# Side-chain replacements in a nanobody against an Acidiplasma protein

Target, a homing endonuclease LAGLIDADG domain-containing protein from Acidiplasma: MKGSIYRKRYILAYSENGDELDKYLFYSMGIKRKYRYKNYRIYLANQFNRNNVIKKIEYHGGRVEYVSGTLKKCKKILGSEIIKTLN

Starting binder, a 122-residue nanobody: QVQLAESGGGLVQAGGSLRLSCAASGRTDDLEVMGWFRQAPGKERDFVAGILSSDGRTYYADSVKGRFTITRDNYKNTLYLQMDSLKPEDTAVYYCKGFEIPDDSEEPISVWGQGTLVTVSS

Backbone model:
């Protein structure tokens, strides 16, 4: 058993193919989608796999908008994107 | 779980002003986004203005910029829309909308008020 402590990294991403991205990240890395709104997604990673998850998102045509150790900061950015999509 | 109630609508002459209120009640802790929408007869419901709960940033539809001001009183949990320089084209039912972004949900939860009628006569 590793003695390491995993630190959460929440990744806010945009993808026009978000449902396919969800499946790809889950089956290839076990990465869970925490939130979905239209083309926006929040994925839960850790400090060790964050960069790899970002690379896979971008390889699948996604764009990473924000990365945070807290869901609260990602929710704030998501709120900003929600308003922009309303206008 | 959140309820929204609009008030302040009425009949006003073109060039006049009105202030709309939207009282939020219930479990409001996760209410991250609030906004105003309007629906003119025979048209779809359109965005008017929005505000972020966390930092107070505001957004406006182009048609109302410079005439309408959205504010929120966090103590009263009340959203306001100050409408100045009103035009007949502003005639609509105005709706308050909220988005909850709770930790235990995979999607935002939206909620609408019942609406308040604004009539602007020429």
């Amino acid at each position: 058993m590793k003695g390491s402590i995993y630190r959460k990294r929440y990744i806010l991403a945009y993808s026009e193919n978000g449902d396919e991205l969800d499946k790809y990240l889950f089956y290839s890395m076990g990465i869970k989608r925490k939130y979905r709104y239209k083309n926006y997604r929040i994925y839960l990673a850790n400090q060790f796999n964050r960069n790899n998850v970002i690379k896979k998102i971008e390889y699948h045509g996604g764009r990473v908008e924000y990365v945070s150790g807290t869901l609260k900061k990602c929710k704030k950015i998501l709120g900003s994107e929600i308003i922009k999509t309303l206008n | 779980q959140v309820q929204l109630a609009e008030s302040g609508g009425g009949l006003v002459q073109a060039g006049g002003s009105l202030r709309l209120s939207c009282a939020a009640s219930g479990r409001t802790d996760d209410l991250e986004v609030m906004g105003w929408f309007r629906q003119a007869p025979g048209k779809e419901r359109d965005f008017v203005a929005g505000i972020l709960s966390s930092d107070g940033r505001t957004y406006y539809a182009d048609s109302v910029k410079g005439r309408f001001t959205i504010t929120r009183d966090n103590y009263k949990n009340t959203l306001y829309l100050q409408m100045d320089s009103l035009k007949p084209e502003d005639t609509a039912v105005y709706y308050c909308k909220g988005f909850e972004i709770p930790d235990d949900s995979e999607e935002p939860i939206s909620v609408w008020g019942q609406g308040t009628l604004v009539t602007v006569s020429s």

The site spans a target strand, Lys34 to Tyr37, a largely helical stretch from Lys75 to Thr85, and adjoining loop residues. The binder's CDR3 loop meets both strand and helix, CDR1 and CDR2 lie against the helix, and framework residues Phe37 and Phe47 cover target Leu86. Numbering is sequential along each chain and follows no antibody scheme.

All structures and binding changes here are computed rather than measured. Each mutant is compared with the parent sequence, the best design up to that point.

## S54Q/F99I/I101L

The thing to know about S54Q/F99I/I101L is that it strengthens the predicted interaction. Binder Leu101 keeps isoleucine's contacts with target Tyr35 and Lys75, adds backbone hydrogen bonds to both, and reaches Leu78 and Ile82. Binder Ile99 gives up target Tyr37, while Gln54, like serine, rests against target Lys76. Leucine's different branching may suit this hydrophobic patch, though its effect is not isolated. All three replacements enter the parent sequence.

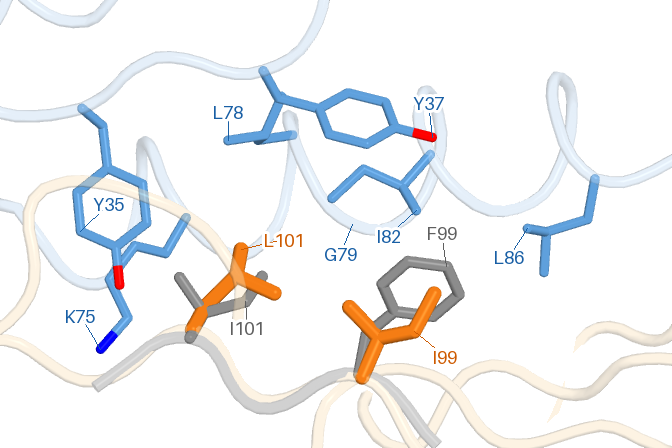
I101L and F99I near target Tyr35, Tyr37, Lys75 and Ile82, with old side chains gray, new ones orange and target residues blue. Dashes in these pictures mark polar contacts in a single prediction; the text goes by what most predictions agree on, which may be fewer bonds.

## Y59F/L101S

There is reason to expect that Y59F/L101S makes binding much weaker. The mutant yields no reliable pose, so only the old contacts offer clues. Serine is probably too small and polar to replace binder Leu101 against target Tyr35, Leu78 and Ile82. Binder position 59 also loses its hydroxyl beside target Ile83 and Lys84. The parent sequence stands.

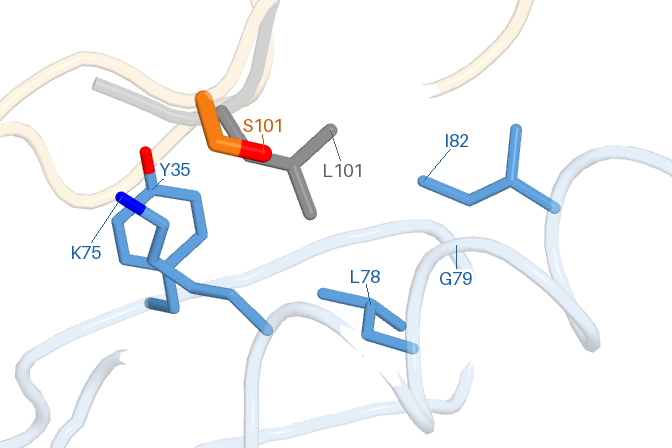
L101S, laid onto the parent's pose, among target Tyr35, Leu78 and Ile82.

## I51Y/D103V

In the I51Y/D103V mutant, the binder's modelled hold is much weaker. Binder Asp103 forms a salt bridge with target Lys75 and lies against Leu71, whereas uncharged valine only grazes them. Binder position 51 stays marginal, although Leu52 and Tyr59 lose some helix contact. The missing charge pair is a likely cause, and neither replacement is kept.

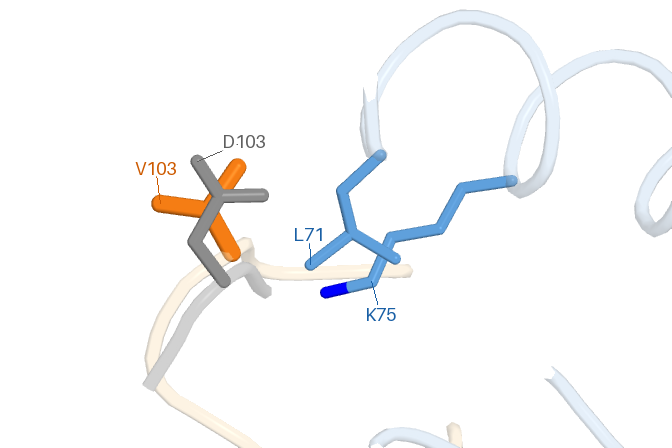
D103V beside target Leu71 and Lys75.

## R57Q/P102I

The R57Q/P102I mutant is predicted to bind worse. Binder Pro102 and its neighbor Leu101 make backbone hydrogen bonds to target Tyr35, and both bonds vanish in the mutant. Proline's rigid ring may hold this part of CDR3 in shape. Binder Gln57 also loses arginine's faint contact with target Ser80. The mutant is set aside.

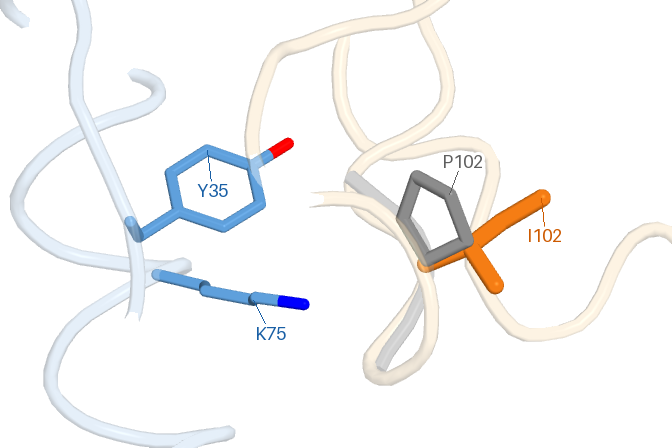
P102I beside target Tyr35 and Lys75.

## E32D/V33Q

After E32D/V33Q, computed binding deteriorates sharply. Binder Asp32 gains a salt bridge to target Lys72, where glutamate had no steady partner, and Gln33 exchanges valine's contact with target Ile83 for Ser80. The pose shifts, taking binder Phe37 and Phe47 off target Leu86. The new charge pair apparently cannot repay the lost hydrophobic packing, and the parent sequence stays.

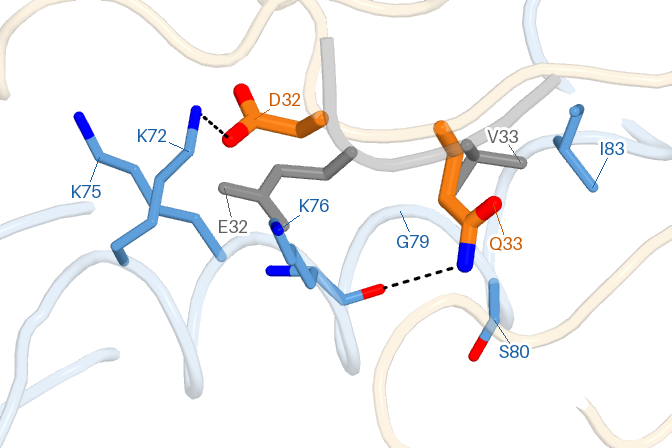
V33Q and E32D near target Lys72, Gly79 and Ile83, with the old binder laid onto the new pose.

## S105Q/P108G

The binder is altered by S105Q/P108G, and its predicted grip is thereby tightened. Binder Gly108 trades proline's packing against target Tyr35, Tyr37 and Ile82 for a backbone-to-backbone hydrogen bond with target Arg36. Glycine offers flexibility and an amide hydrogen, either of which could help CDR3 pair with the strand. Binder Ile99 now reaches target Tyr37 instead of Leu86, while position 105 remains peripheral. Both replacements are carried forward.

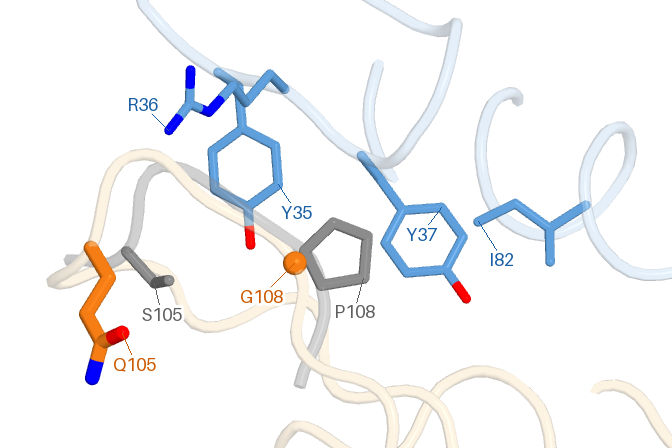
P108G and S105Q near target Tyr35, Arg36, Tyr37 and Ile82.

## G50N/S110E

The main point about G50N/S110E is that it weakens the modelled interaction. Binder Glu110 keeps serine's hydrogen bond to target Tyr37 and adds a salt bridge to Lys38, while Asn50 meets target Ile83 more fully than glycine. However, binder Phe37, Phe47 and Tyr59 lose target Leu86, Asn87 and Lys84, respectively, which may outweigh these local gains. Neither replacement is retained.

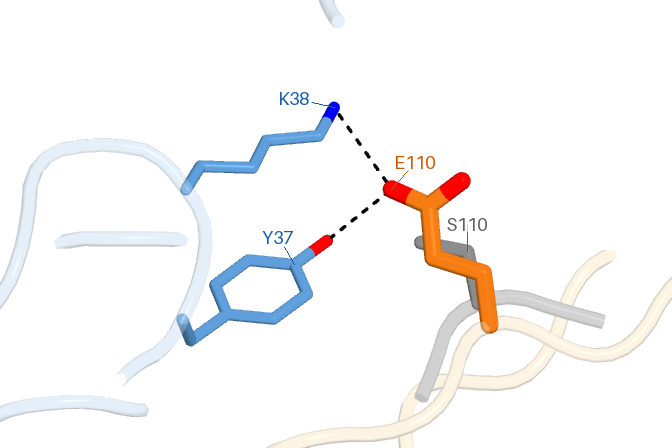
S110E beside target Tyr37 and Lys38.

## V33L/L101Y

V33L/L101Y can be expected to make binding much weaker. No dependable pose emerges. In the parent sequence, which is kept, binder Val33 lies against target Gly79 and Ile83, and Leu101 occupies a largely hydrophobic patch. Extra bulk at 33 or a poorly accommodated hydroxyl at 101 could be responsible.

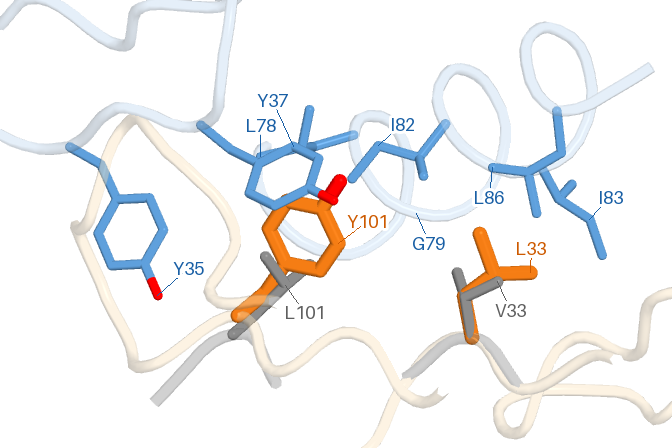
L101Y and V33L, laid onto the parent's pose, near target Tyr35, Gly79 and Ile83.

## E106L/E107P/S110D

With E106L/E107P/S110D, the binder's predicted hold is far weaker. Binder Glu106 and Glu107 form salt bridges with target Arg33 and Arg36 and backbone hydrogen bonds to the strand, which leucine and proline merely brush. Binder Asp110 gains a salt bridge to target Lys38, seemingly too little compensation. The mutant is discarded.

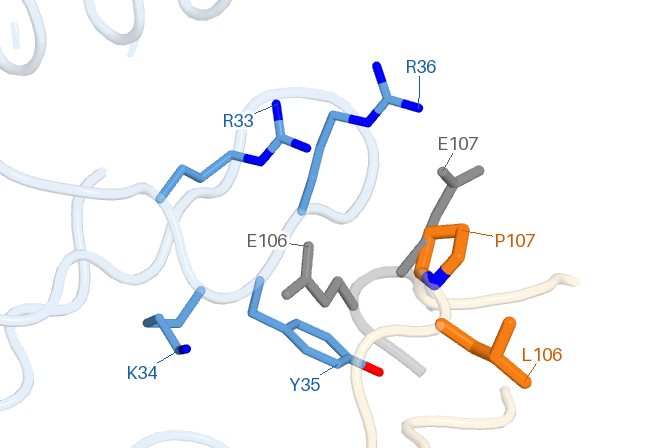
E106L and E107P along target Arg33 to Arg36.

## D103V/Q105E/S110P

The D103V/Q105E/S110P mutant is computed to bind far worse, and its placement is uncertain. Valine cannot keep binder Asp103's salt bridge to target Lys75, and proline probably forfeits Ser110's hydrogen bond to target Tyr37. Binder Gln105 has little contact to lose. The parent sequence is unchanged.

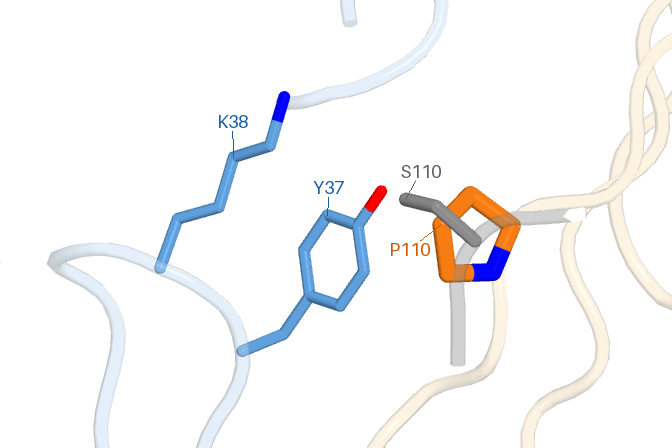
S110P beside target Tyr37 and Lys38.

## V33A/E106R

Following V33A/E106R, predicted binding deteriorates greatly. Binder Arg106 keeps the backbone bond to target Arg36 but loses glutamate's salt bridge to Arg33, whose charge it now shares. Binder Ala33 no longer reaches target Gly79, and the framework contacts rearrange. Charge reversal and lost packing may both contribute, and neither replacement is kept.

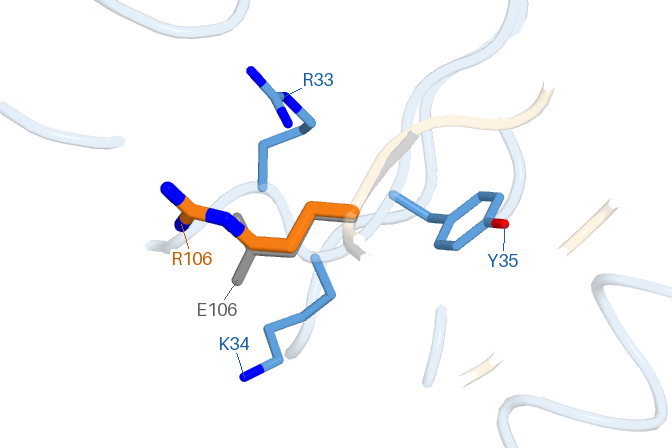
E106R near target Arg33, Lys34 and Tyr35.

## Y59W/E106W

The binder is altered by Y59W/E106W, which greatly loosens its modelled grip. Without a trustworthy pose, the explanation is tentative. Tryptophan cannot reproduce binder Glu106's pairing with target Arg33, and at binder position 59 it may crowd target Ile83 and Lys84. The parent sequence stands.

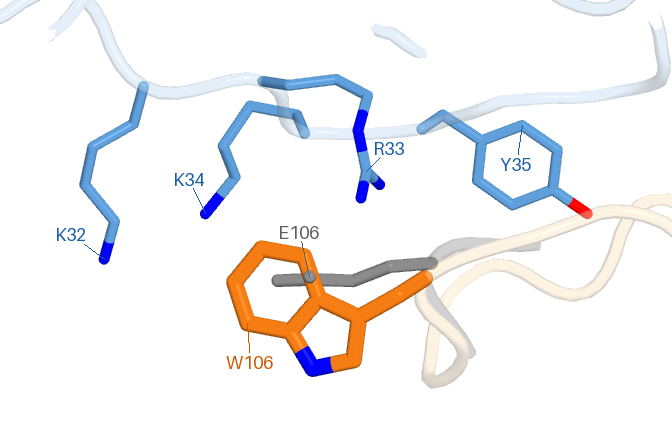
E106W near target Lys32 to Tyr35.

## G50N/G108I

The thing to know about G50N/G108I is that it greatly weakens the computed interaction. Binder Ile108 contacts target Tyr37 and Ile82 but loses glycine's backbone bond to Arg36. Binder Asn50 again presses against target Ile83, and the pose shifts. Side chains at these glycines may prevent a close approach, so the added contacts need not help. Both glycines stay.

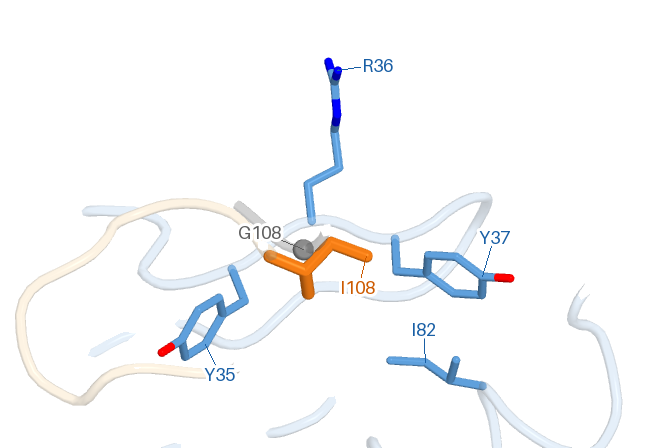
G108I among target Tyr35, Arg36, Tyr37 and Ile82.

## Y59R/L101F

There is reason to expect that Y59R/L101F makes binding stronger. Binder Arg59 preserves tyrosine's packing on target Ile83 and Lys84 and adds hydrogen bonds to their backbones and that of Leu86. Arginine's donors plausibly suit the free carbonyls at a helix end.

Binder Phe101 retains leucine's contacts with target Tyr35, Lys75 and Leu78, and gains Tyr37 and Gly79 while losing Ile82. A ring can therefore fit here, suggesting that the hydroxyl or Leu33 was the obstacle in V33L/L101Y. Arg59 and Phe101 both join the parent sequence, their separate contributions unknown.

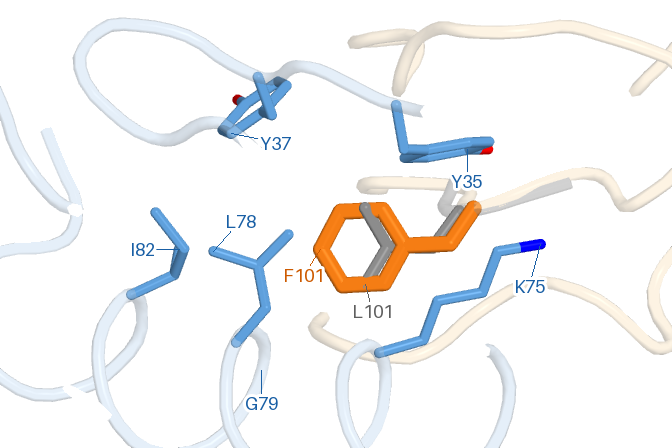
L101F among target Tyr35, Tyr37, Lys75, Leu78 and Gly79.

## I51L/P102I/G108I

In the I51L/P102I/G108I mutant, the expected hold on the target is much weaker. Binder Ile102 loses proline's backbone bonds to target Tyr35 and Lys75, and Ile108 swaps the bond to target Arg36 for side-chain packing. Binder position 51 remains marginal, so disrupted CDR3 hydrogen bonding is the likelier cause. Nothing is carried forward.

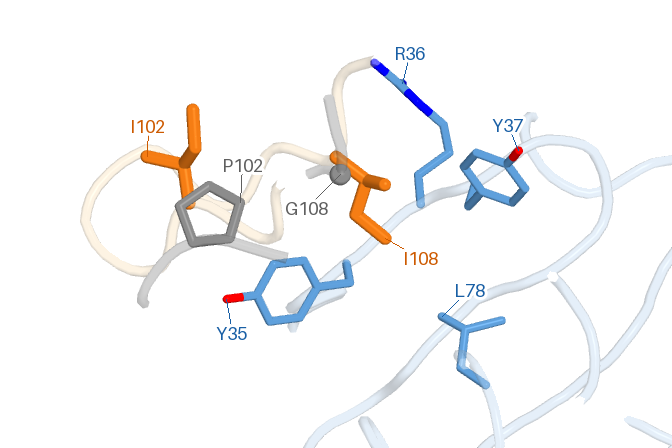
G108I and P102I near target Tyr35, Arg36, Tyr37 and Leu78.

## R57T/Q105W

The R57T/Q105W mutant is predicted to bind much worse. Both positions only skim the target before and after, so their own contacts do not explain the result. An indirect effect is possible, since binder Phe101 loses target Tyr37 and binder Glu106 loses its backbone bond to target Arg33. The parent sequence is retained.

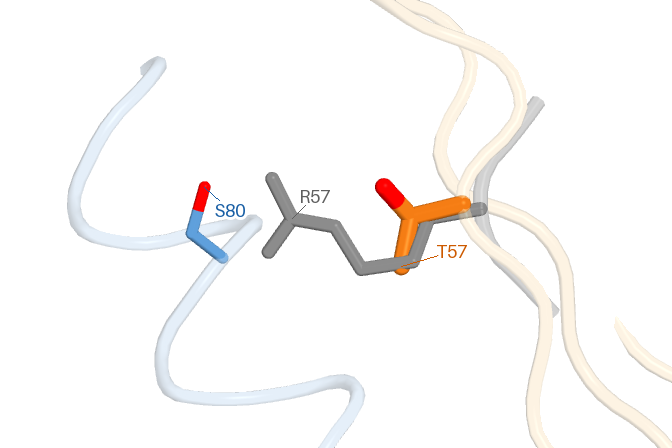
R57T beside target Ser80.

## V33I/Q54S/G108P

After V33I/Q54S/G108P, modelled binding deteriorates steeply. Binder Ile33 keeps valine's contacts, but Ser54 lacks glutamine's hydrogen bond to the backbone of target Lys76. Binder Pro108 rests on target Tyr35 and Tyr37 at the cost of the Arg36 bond, again suggesting that backbone pairing matters more here than packing. The mutant is set aside.

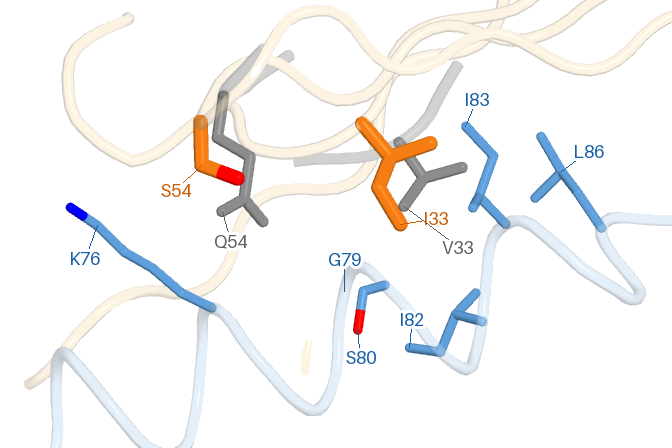
V33I and Q54S near target Lys76, Gly79, Ile82 and Leu86.

## S54Q/Y59R/F99I/I101F/S105Q/P108G

The best design overall is the one reached with Y59R/L101F. It carries these six replacements and is predicted to bind far better than the starting nanobody, with a confidently modelled interface.

Final sequence: QVQLAESGGGLVQAGGSLRLSCAASGRTDDLEVMGWFRQAPGKERDFVAGILSQDGRTRYADSVKGRFTITRDNYKNTLYLQMDSLKPEDTAVYYCKGIEFPDDQEEGISVWGQGTLVTVSS

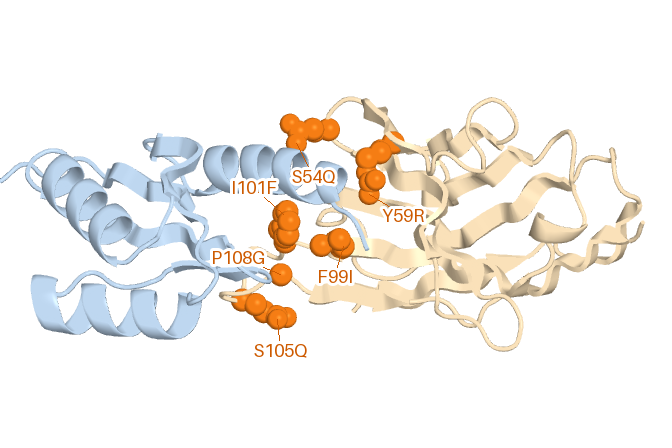
The final complex, with the target pale blue, the binder pale orange and side chains that differ from the start as orange spheres.

## What the target wants from a binder

Along the target strand, the predictions favor an acidic CDR3 that bonds through its backbone. Binder Glu106 and Glu107 pair with target Arg33 and Arg36, and Asp103 pairs with target Lys75 on the helix. Binder Pro102 and Gly108 appear to support the backbone bonds, while Ser110 hydrogen-bonds to target Tyr37.

Between strand and helix, they favor a large nonpolar residue at binder position 101, leucine or phenylalanine. Along the helix, they favor binder Val33 for compact packing and long hydrogen-bond donors, Gln54 and Arg59, with framework Phe37 and Phe47 covering target Leu86.

The predictions argue against removing the CDR3 acids, replacing binder Pro102, enlarging Gly50 or Gly108, or gaining a peripheral salt bridge at the expense of existing packing. Because every mutant combines replacements, each single-position preference remains an inference.